# Reading a two-helix binder against an Hsp20/alpha crystallin family protein

The target is an Hsp20/alpha crystallin family protein from Cytophagales.

Target sequence: MNTLNGGTSEPLVRLQKFPTYHEVKIRVPGIDVENIKVEIDNNQLMIYYLIPIKSKVKSIKFPRILYNKEIPYYVDVHNIVANEEETSLVVHLPFNELSNGYHRDISLTGE

Starting binder sequence: SKLSEEEIEKLIEKAEAIFKKYFEKMRKAGSDDDFDDDEKYKEILKEYRREIAKIIKKIEEANN

A model of the two together, with the target as the first chain:
């Protein structure tokens, strides 16, 4: 009944920006990296792990969301990869060819 | 356990509704790709985790 209570460990989630890619690094105390899921659906990157919920009638798995953000248009979605670094999950978001050196944040347009 | 099977099913349905609600809130708030500086997004995510944890704890206690 340890971490199943869900009240003691806070996930560590960090986004880092590099010139040609972004990186999302995630560590969840008590959770093996192999149990962390990375999904892309409708240009949304969601990272989560499943918590089993068992009742006397049914057993289901429910997501605990660690990260859920829209993928920037300048990211090459086809080359997003996830790797394990010791106790962390590292998701690599490389930029596409159109953005090499021409990245622009449209919402800030003054630049 | 003092919760009936019906009460447990209602807690599961509530958890699903919370997931759908906060998924939309995160999607709408998540246009900024600087996660460390997006305090609104982080607050929404932390609130989701707290609300889900409360429900899961109630279900786990009821299974005793």

The structures and the binding outcomes below were all computed from modeled complexes of target and binder; none was measured.

## The loop between the helices

The first variant was G30P + D34S + F35E + Y41H. Three of these positions lie in the binder's loop, and Tyr41 sits near the start of helix 2. In the starting design, Phe35 lay against the target's Leu15 and Lys69. Tyr41 covered Asn68 and Lys69, and its side chain hydrogen-bonded to the backbone of Asn68. Gly30 and Asp34 made only fleeting contacts. It seems that the variant would bind the target less strongly than the best design so far, according to the prediction, so the starting design was kept. The model gave no dependable placement for the new side chains. One plausible factor is that Glu35, though it carries a charge that could suit nearby lysines, gives up the oily ring that had covered Leu15.

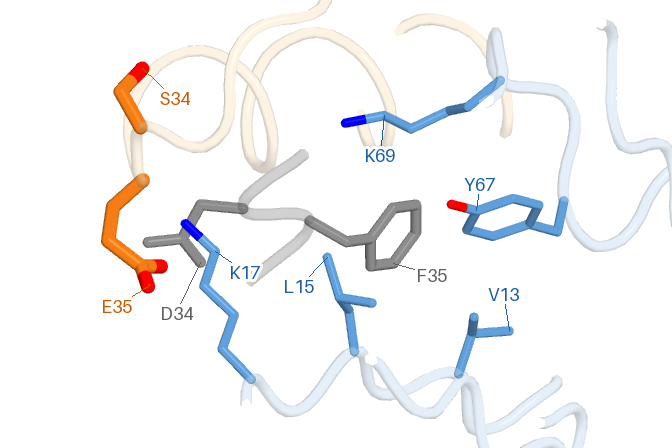
F35E and D34S, with the old side chains in gray, the new ones in orange and target residues Val13, Leu15, Lys17, Tyr67 and Lys69 in blue, the variant being laid onto the earlier design's pose. Each close-up shows one of several predicted models, with close polar atoms joined by dashes; the text counts only contacts that most of the models share.

## Helix 1, from its first turn toward the loop

Next came E5D + K42N. Glu5, in the first turn of helix 1, lay against the target's Lys56 and Val57. Lys42, on helix 2, had no lasting contact with the target. The prediction classified this variant as affinity-enhancing, and it became the best design so far. Asp5 kept its touch on Val57 and formed a salt bridge with Lys56, while Glu9 no longer lay against Lys58. The new salt bridge probably helped, since opposite charges attract, but the two substitutions were never separated.

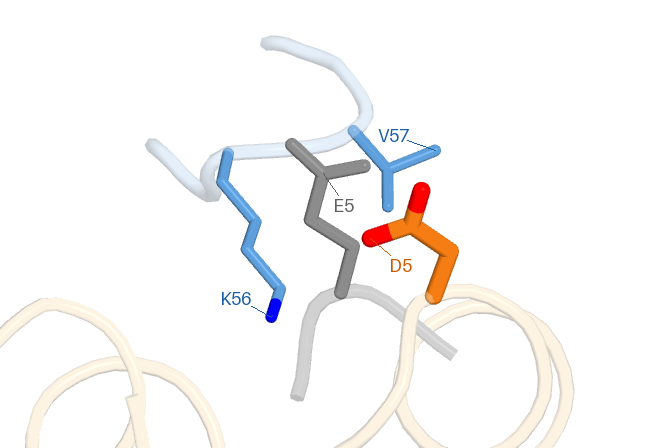
E5D beside target residues Lys56 and Val57.

D5L + F23E changed two positions on helix 1. Asp5 held the salt bridge with Lys56, and Phe23, further along, covered the target's Met46 and Asn68. As an annotation for the binder, this pair was predicted to make it bind the target much worse, and it was dropped. Neither new side chain had a reliable modeled position. Leu5 has no charge to offer Lys56, and Glu23 replaces an oily ring with a charge beside Met46; either could have contributed.

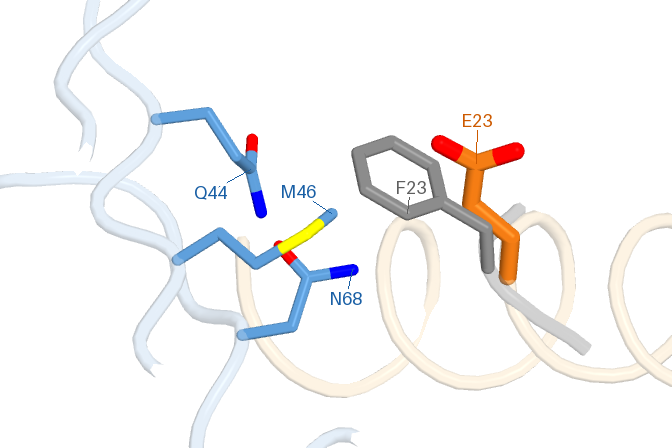
F23E beside target residues Gln44, Met46 and Asn68.

In S4N + F19L, Ser4 precedes helix 1 and only brushed Lys56. Phe19, midway along the helix, lay across the target's Phe62, Pro63 and Ile65. The pair was annotated as weakening predicted binding to the target, and the best design so far stayed in place. Leu19 still reached the same three residues, and Asn4 made no lasting contact. Leucine is smaller than phenylalanine and has no aromatic ring, so it may have covered that surface less fully.

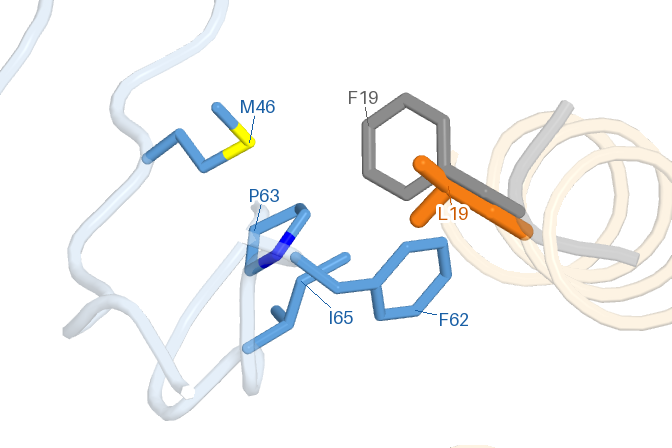
F19L beside target residues Met46, Phe62, Pro63 and Ile65.

F19K tested the same position alone, exchanging the aromatic ring for a long, flexible, positively charged chain. Placed in the best design so far, it was predicted to shift binding unfavorably, and it was not carried forward. Lys19 remained against Phe62 but lost Pro63 and Ile65. In this version of the binder, that lost oily contact probably cost more than the lysine returned.

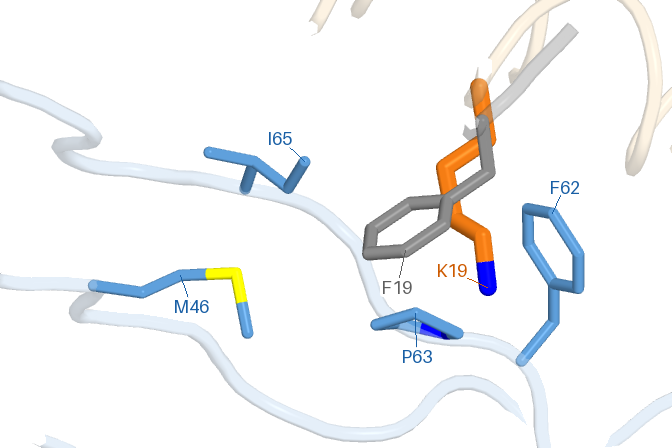
F19K beside target residues Met46, Phe62, Pro63 and Ile65.

A15V + F35L paired a helix 1 position with the loop. Ala15 sat against the target's Phe62, and Phe35 now covered Leu15 and Lys17. If you made these substitutions in this binder, predicted binding went down by a wide margin, so the earlier design was retained. The model could not place either new side chain dependably. Leu35 lacks the flat ring of phenylalanine, which may have mattered, though the added bulk of Val15 cannot be ruled out.

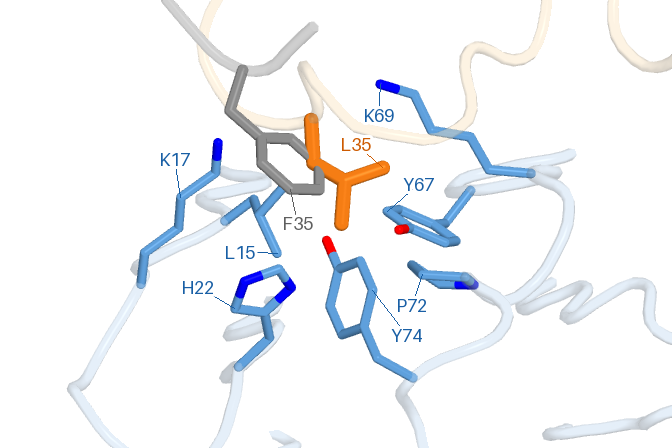
F35L beside target residues Leu15, Lys17, His22, Tyr67, Lys69, Pro72 and Tyr74.

E9A + F35M returned to the loop with a longer, more flexible oily side chain. Glu9, on helix 1, lay against the target's Val57, while Phe35 still covered Leu15 and Lys17. It seems that this variant, too, would bind less strongly than the best design so far, by the model's estimate, and it was set aside. Neither Ala9 nor Met35 kept a lasting contact. Methionine has no aromatic ring to lay over Leu15 and Lys17, a plausible part of the loss.

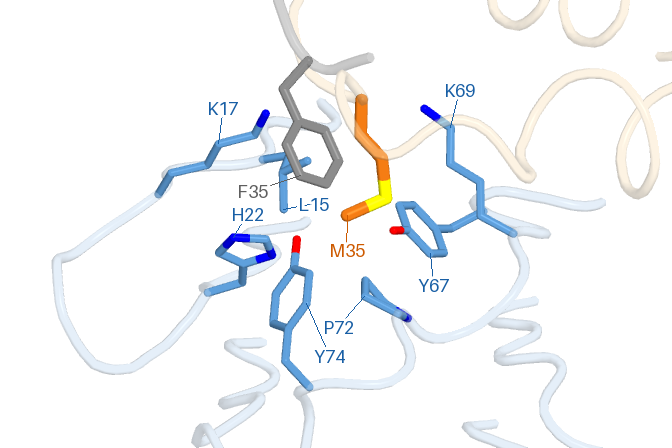
F35M beside target residues Leu15, Lys17, His22, Tyr67, Lys69, Pro72 and Tyr74.

## Both helices around Phe62 and Ile65

M26L + R27Q + Y48F + E60Q spread across both helices. Met26 covered the target's Ile65 and Asn68, and Arg27 lay against Gln44. On helix 2, Tyr48 rested on Ile65 while its side chain hydrogen-bonded to the backbone of Pro63; Glu60 brushed Pro52. The prediction classified the set as affinity-reducing, and the best design so far was unchanged. Leu26 lost Asn68, Gln27 and Gln60 made only weak contacts, and Phe48 kept Ile65 but lost the hydrogen bond. Phenylalanine has no hydroxyl group to replace it, which may explain part of the drop.

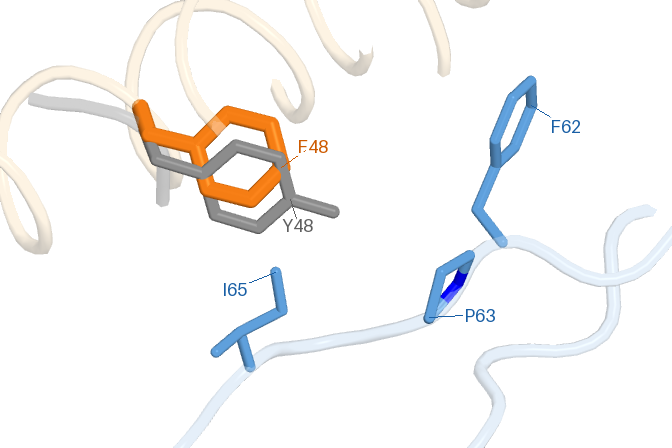
Y48F beside target residues Phe62, Pro63 and Ile65.

S4M + D5S + Y41L + L45N altered both ends of the interface. Asp5 held its salt bridge with Lys56, Tyr41 its hydrogen bond to the Asn68 backbone, and Leu45, on helix 2, lay on Ile65. Ser4 barely met Lys56. As an annotation for the binder, the set was predicted to make it bind the target far worse, and it went no further. No dependable placement emerged for the four replacements. Among the possible causes, the uncharged Ser5 cannot form a salt bridge, and the Leu41 side chain cannot hydrogen-bond.

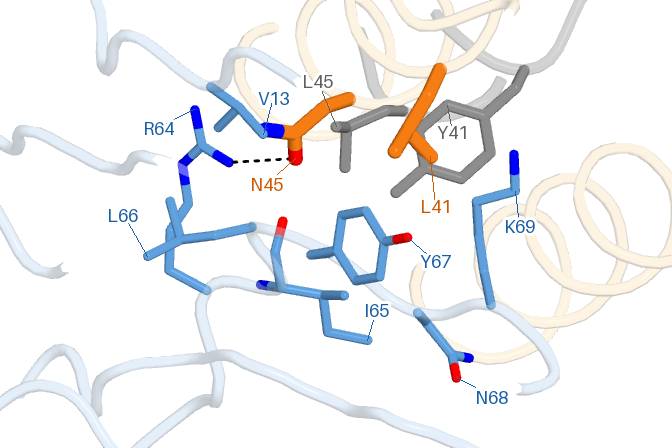
Y41L and L45N beside target residues Val13, Arg64, Ile65, Leu66, Tyr67, Asn68 and Lys69.

E16I + F19S changed neighbors on helix 1. Glu16 touched the target's Phe62 only lightly, whereas Phe19 spread over Phe62, Pro63 and Ile65. The pair was annotated as strongly weakening predicted binding, so the earlier design stayed. The model did not settle the new side chains. Serine is probably too small to cover the surface Phe19 had covered, but the effect of Ile16 was not isolated.

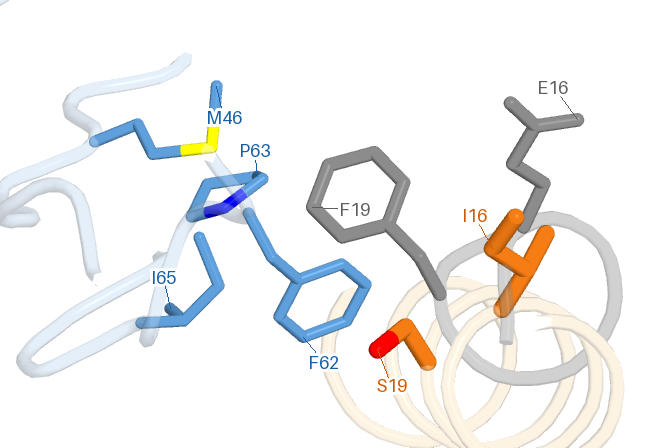
F19S and E16I beside target residues Met46, Phe62, Pro63 and Ile65.

## The start of helix 1, the loop and helix 2

I8F + F35W enlarged two oily side chains. Ile8, on helix 1, lay against the target's Lys56 and Val57, and Phe35 covered Leu15 and Lys17 from the loop. Placed in the best design so far, the pair was predicted to shift binding favorably, and it became the new best. Phe8 met Ile53, Lys54, Ser55 and Lys58. Trp35 reached Leu15, Gln16, Lys17, His22, Val24 and Pro72, hydrogen-bonded to Tyr67, and made a hydrogen bond to Lys69 through its own backbone. Neighboring Asp36 gained a salt bridge with Lys17, though Asp5 and Glu9 lost Val57 and Ile12 lost Lys58. The larger aromatic surfaces probably helped, without showing which substitution mattered more.

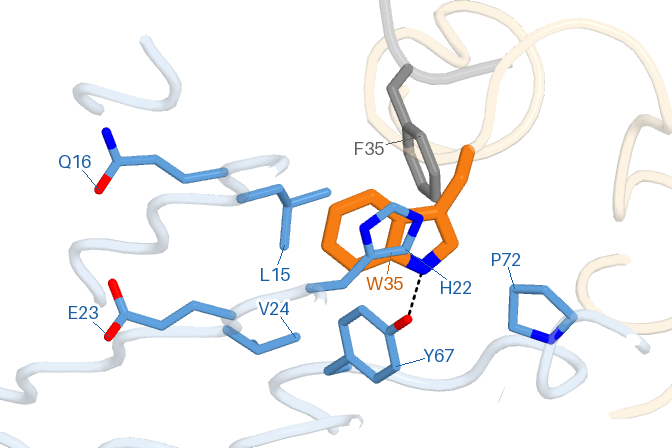
F35W beside target residues Leu15, Gln16, His22, Glu23, Val24, Tyr67 and Pro72.

Y41W + I59V offered a larger ring at one end of helix 2 and a slightly smaller oily side chain toward the other. Tyr41 covered Asn68 and Lys69 and hydrogen-bonded to the Asn68 backbone; Ile59 lay on Ile53. If you made this pair in the binder, predicted binding fell sharply, so neither was kept. Yet Trp41 retained those contacts and added Tyr67, while Val59 kept Ile53 and gained Lys54. The contacts do not explain the result.

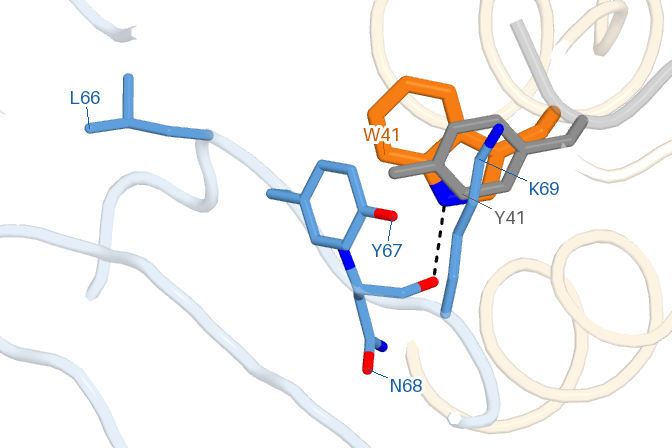
Y41W beside target residues Leu66, Tyr67, Asn68 and Lys69.

D34L was a single substitution in the loop. Asp34 formed a salt bridge with the target's Lys17, next to the surface covered by Trp35. It seems that this variant would bind less strongly than the best design so far, again as a prediction, and Asp34 remained. Leu34 only grazed Lys69, Trp35 lost its hydrogen bond to Tyr67, and Asp36 lost its touch on Leu15 and Lys17. The likeliest reason is the missing negative charge beside Lys17.

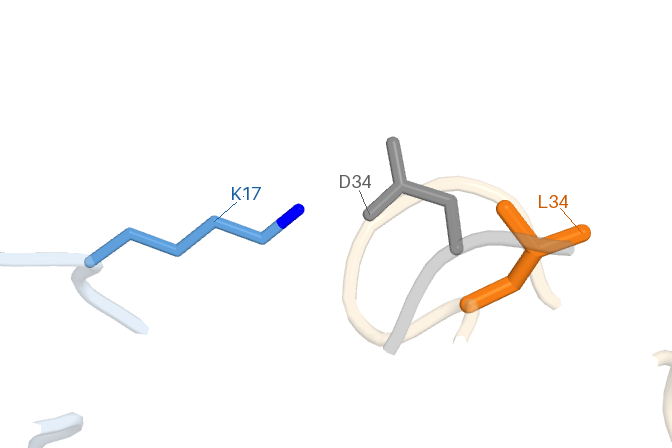
D34L beside target residue Lys17.

I12G + Y41H + K46R + I52T reached along both helices. Ile12 covered the target's Ile53 and Ile60, Ile52 lay on Phe62, and Tyr41 held the Asn68 backbone. Lys46 had no lasting contact. The prediction classified the set as strongly affinity-reducing, and the best design so far was untouched. The new side chains had no trustworthy placement. Gly12 and Thr52 offer less oily surface than the isoleucines they replaced, a plausible contribution that cannot be separated from the others.

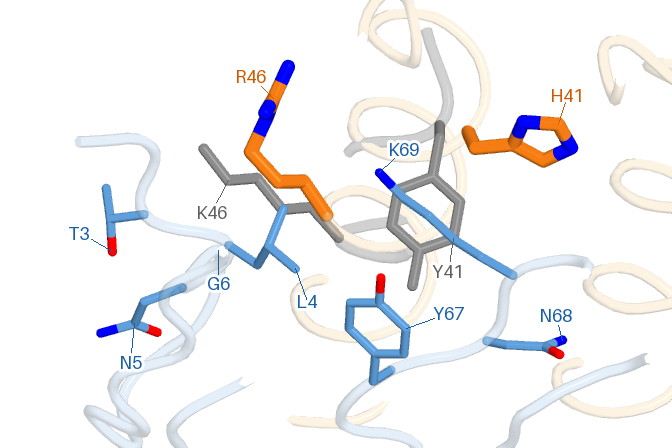
Y41H and K46R beside target residues Thr3, Leu4, Asn5, Gly6, Tyr67, Asn68 and Lys69.

D5E + F19K + Y22M + A53D mixed charged and oily replacements. Asp5 now only skimmed Val57, and Phe19 covered Phe62, Pro63 and Ile65. Tyr22, on helix 1, and Ala53, on helix 2, made no lasting contact. As an annotation for the binder, the set was predicted to make it bind the target better, and all four were carried forward. The Glu5 side chain hydrogen-bonded to Ser55 and to the backbone of Lys56 and Val57. Asp53 formed a salt bridge with Arg64, despite lying near the like-charged Glu10. Lys19 kept only Phe62, and Met22 grazed Ile65. The added polar contacts may have outweighed the lost oily ones, but no single substitution can take the credit.

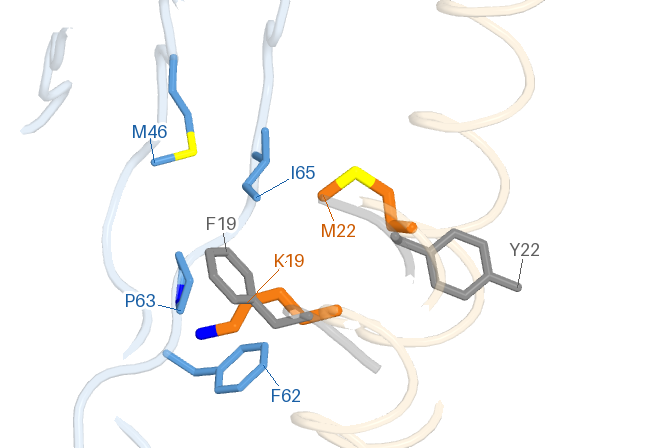
F19K and Y22M beside target residues Met46, Phe62, Pro63 and Ile65.

A29L lengthened a side chain near the end of helix 1 that made no lasting contact with the target. It was annotated as strengthening predicted binding, and Leu29 joined the best design so far. Leu29 made no lasting contact either, and Leu45 even lost its touch on Tyr67. The interface contacts do not account for the gain.

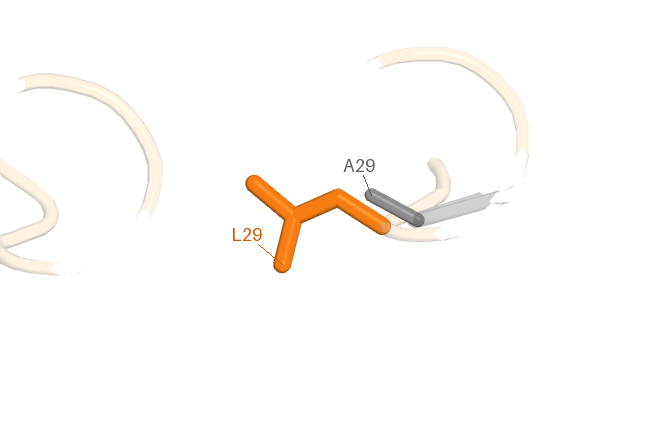
A29L, with no target residue close enough to be drawn.

## Arg49 on helix 2

R49S removed a long, positively charged side chain. Arg49 formed a salt bridge with the target's Glu10, lay against Pro11 and Arg64, and hydrogen-bonded to the Ile65 backbone, although Arg64 placed a like charge nearby. Put into the best design so far, the substitution was predicted to shift binding very unfavorably, and Arg49 was kept. Ser49 retained only a hydrogen bond from its own backbone to Arg64. Glu5 also lost its hydrogen bonds to Ser55 and the Lys56 backbone. Small, uncharged serine cannot replace the salt bridge with Glu10, the most likely cause.

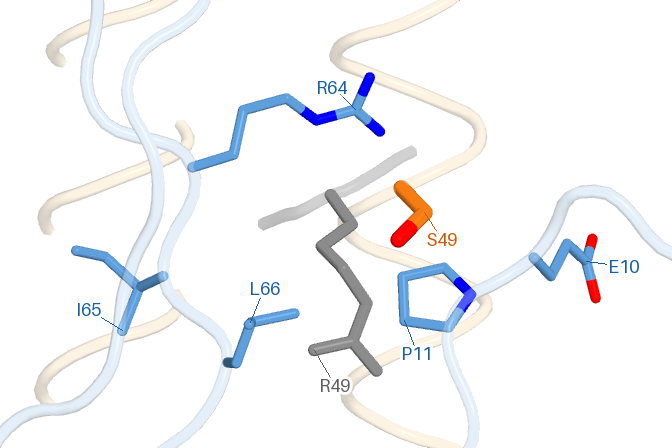
R49S beside target residues Glu10, Pro11, Arg64, Ile65 and Leu66.

R49H tried a ring that can still hydrogen-bond but is usually mostly uncharged. It replaced the same arginine, with the same salt bridge to Glu10. If you made this substitution, predicted binding went down by a large margin, and again Arg49 stayed. His49 still lay on Pro11 and Arg64, hydrogen-bonded to Arg64, and held the Ile65 backbone. The salt bridge with Glu10 was gone, suggesting that a lasting positive charge matters here.

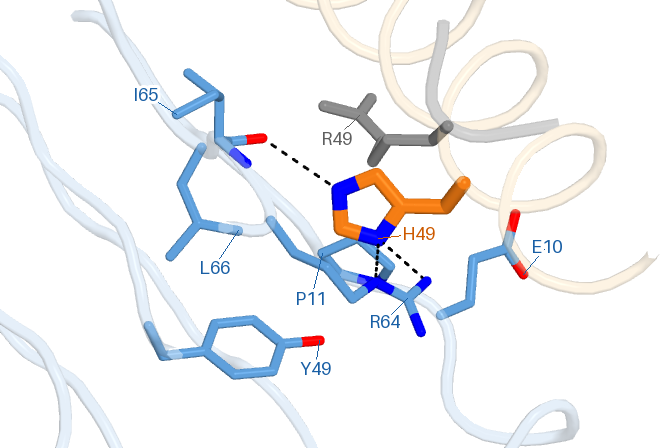
R49H beside target residues Glu10, Pro11, Tyr49, Arg64, Ile65 and Leu66.

## Position 8 on helix 1

F8H exchanged an oily ring for a more polar one. Phe8 lay across the target's Ile53, Lys54, Ser55, Lys58 and Ile60. It seems that the variant would bind far less strongly than the best design so far, on the model's prediction, so Phe8 remained. His8 touched only Ser55 and Lys58, and Glu5 lost hydrogen bonds nearby. Histidine is probably too polar to suit Ile53 and Ile60 as well as phenylalanine does.

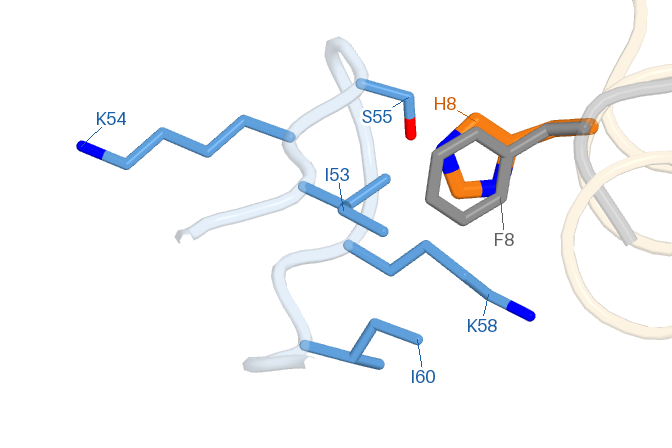
F8H beside target residues Ile53, Lys54, Ser55, Lys58 and Ile60.

## The overall best design

The overall best was the design that took in A29L. It was predicted to bind far better than the starting design, from which it differs by I8F, F19K, Y22M, A29L, F35W, K42N and A53D. Position 5 had returned to glutamate.

Overall best binder sequence: SKLSEEEFEKLIEKAEAIKKKMFEKMRKLGSDDDWDDDEKYNEILKEYRREIDKIIKKIEEANN

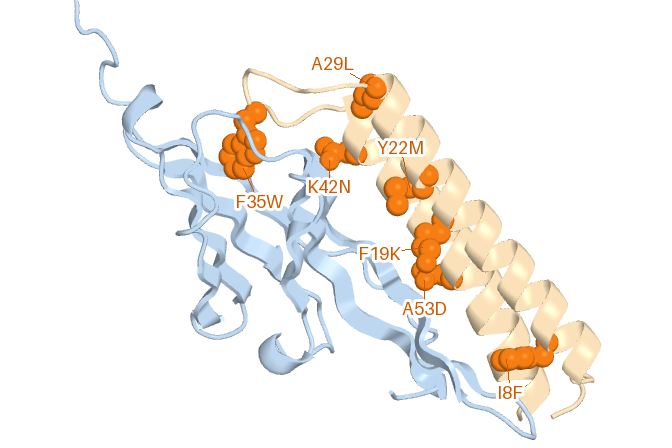
The whole complex, with the target in pale blue, the binder in pale orange and the side chains that differ from the start shown as orange spheres.

## What this target wants from a binder

The predictions favor a large aromatic side chain at position 35, over the target's Leu15 and its neighbors. Tryptophan arrived in an improved pair, while glutamate, leucine and methionine all appeared in weaker combinations. At position 8, they favor phenylalanine against Ile53 and Ile60; histidine alone was much worse.

Charge matters just as much. Arg49, facing Glu10, had the clearest support, because serine and histidine each failed alone. Asp34, near Lys17, was favored over leucine. Position 5 appears to suit an acidic residue near Lys56, but the choice between aspartate and glutamate remains open.

Tyr41 is best left alone: histidine, leucine and tryptophan all came with losses, though always alongside other substitutions. Keeping Tyr48 and the oily residues at positions 12, 45 and 52 is also sensible, with the same doubt. Position 19 depends on its surroundings: lysine was worse alone, yet part of a later improved set. Leu29 helped for reasons the contacts do not show.

What to avoid, then, is removing charge opposite Glu10 or Lys17, or putting small or polar side chains over the target's oily surface. Extra contacts are no guarantee either, as the variant carrying Trp41 showed.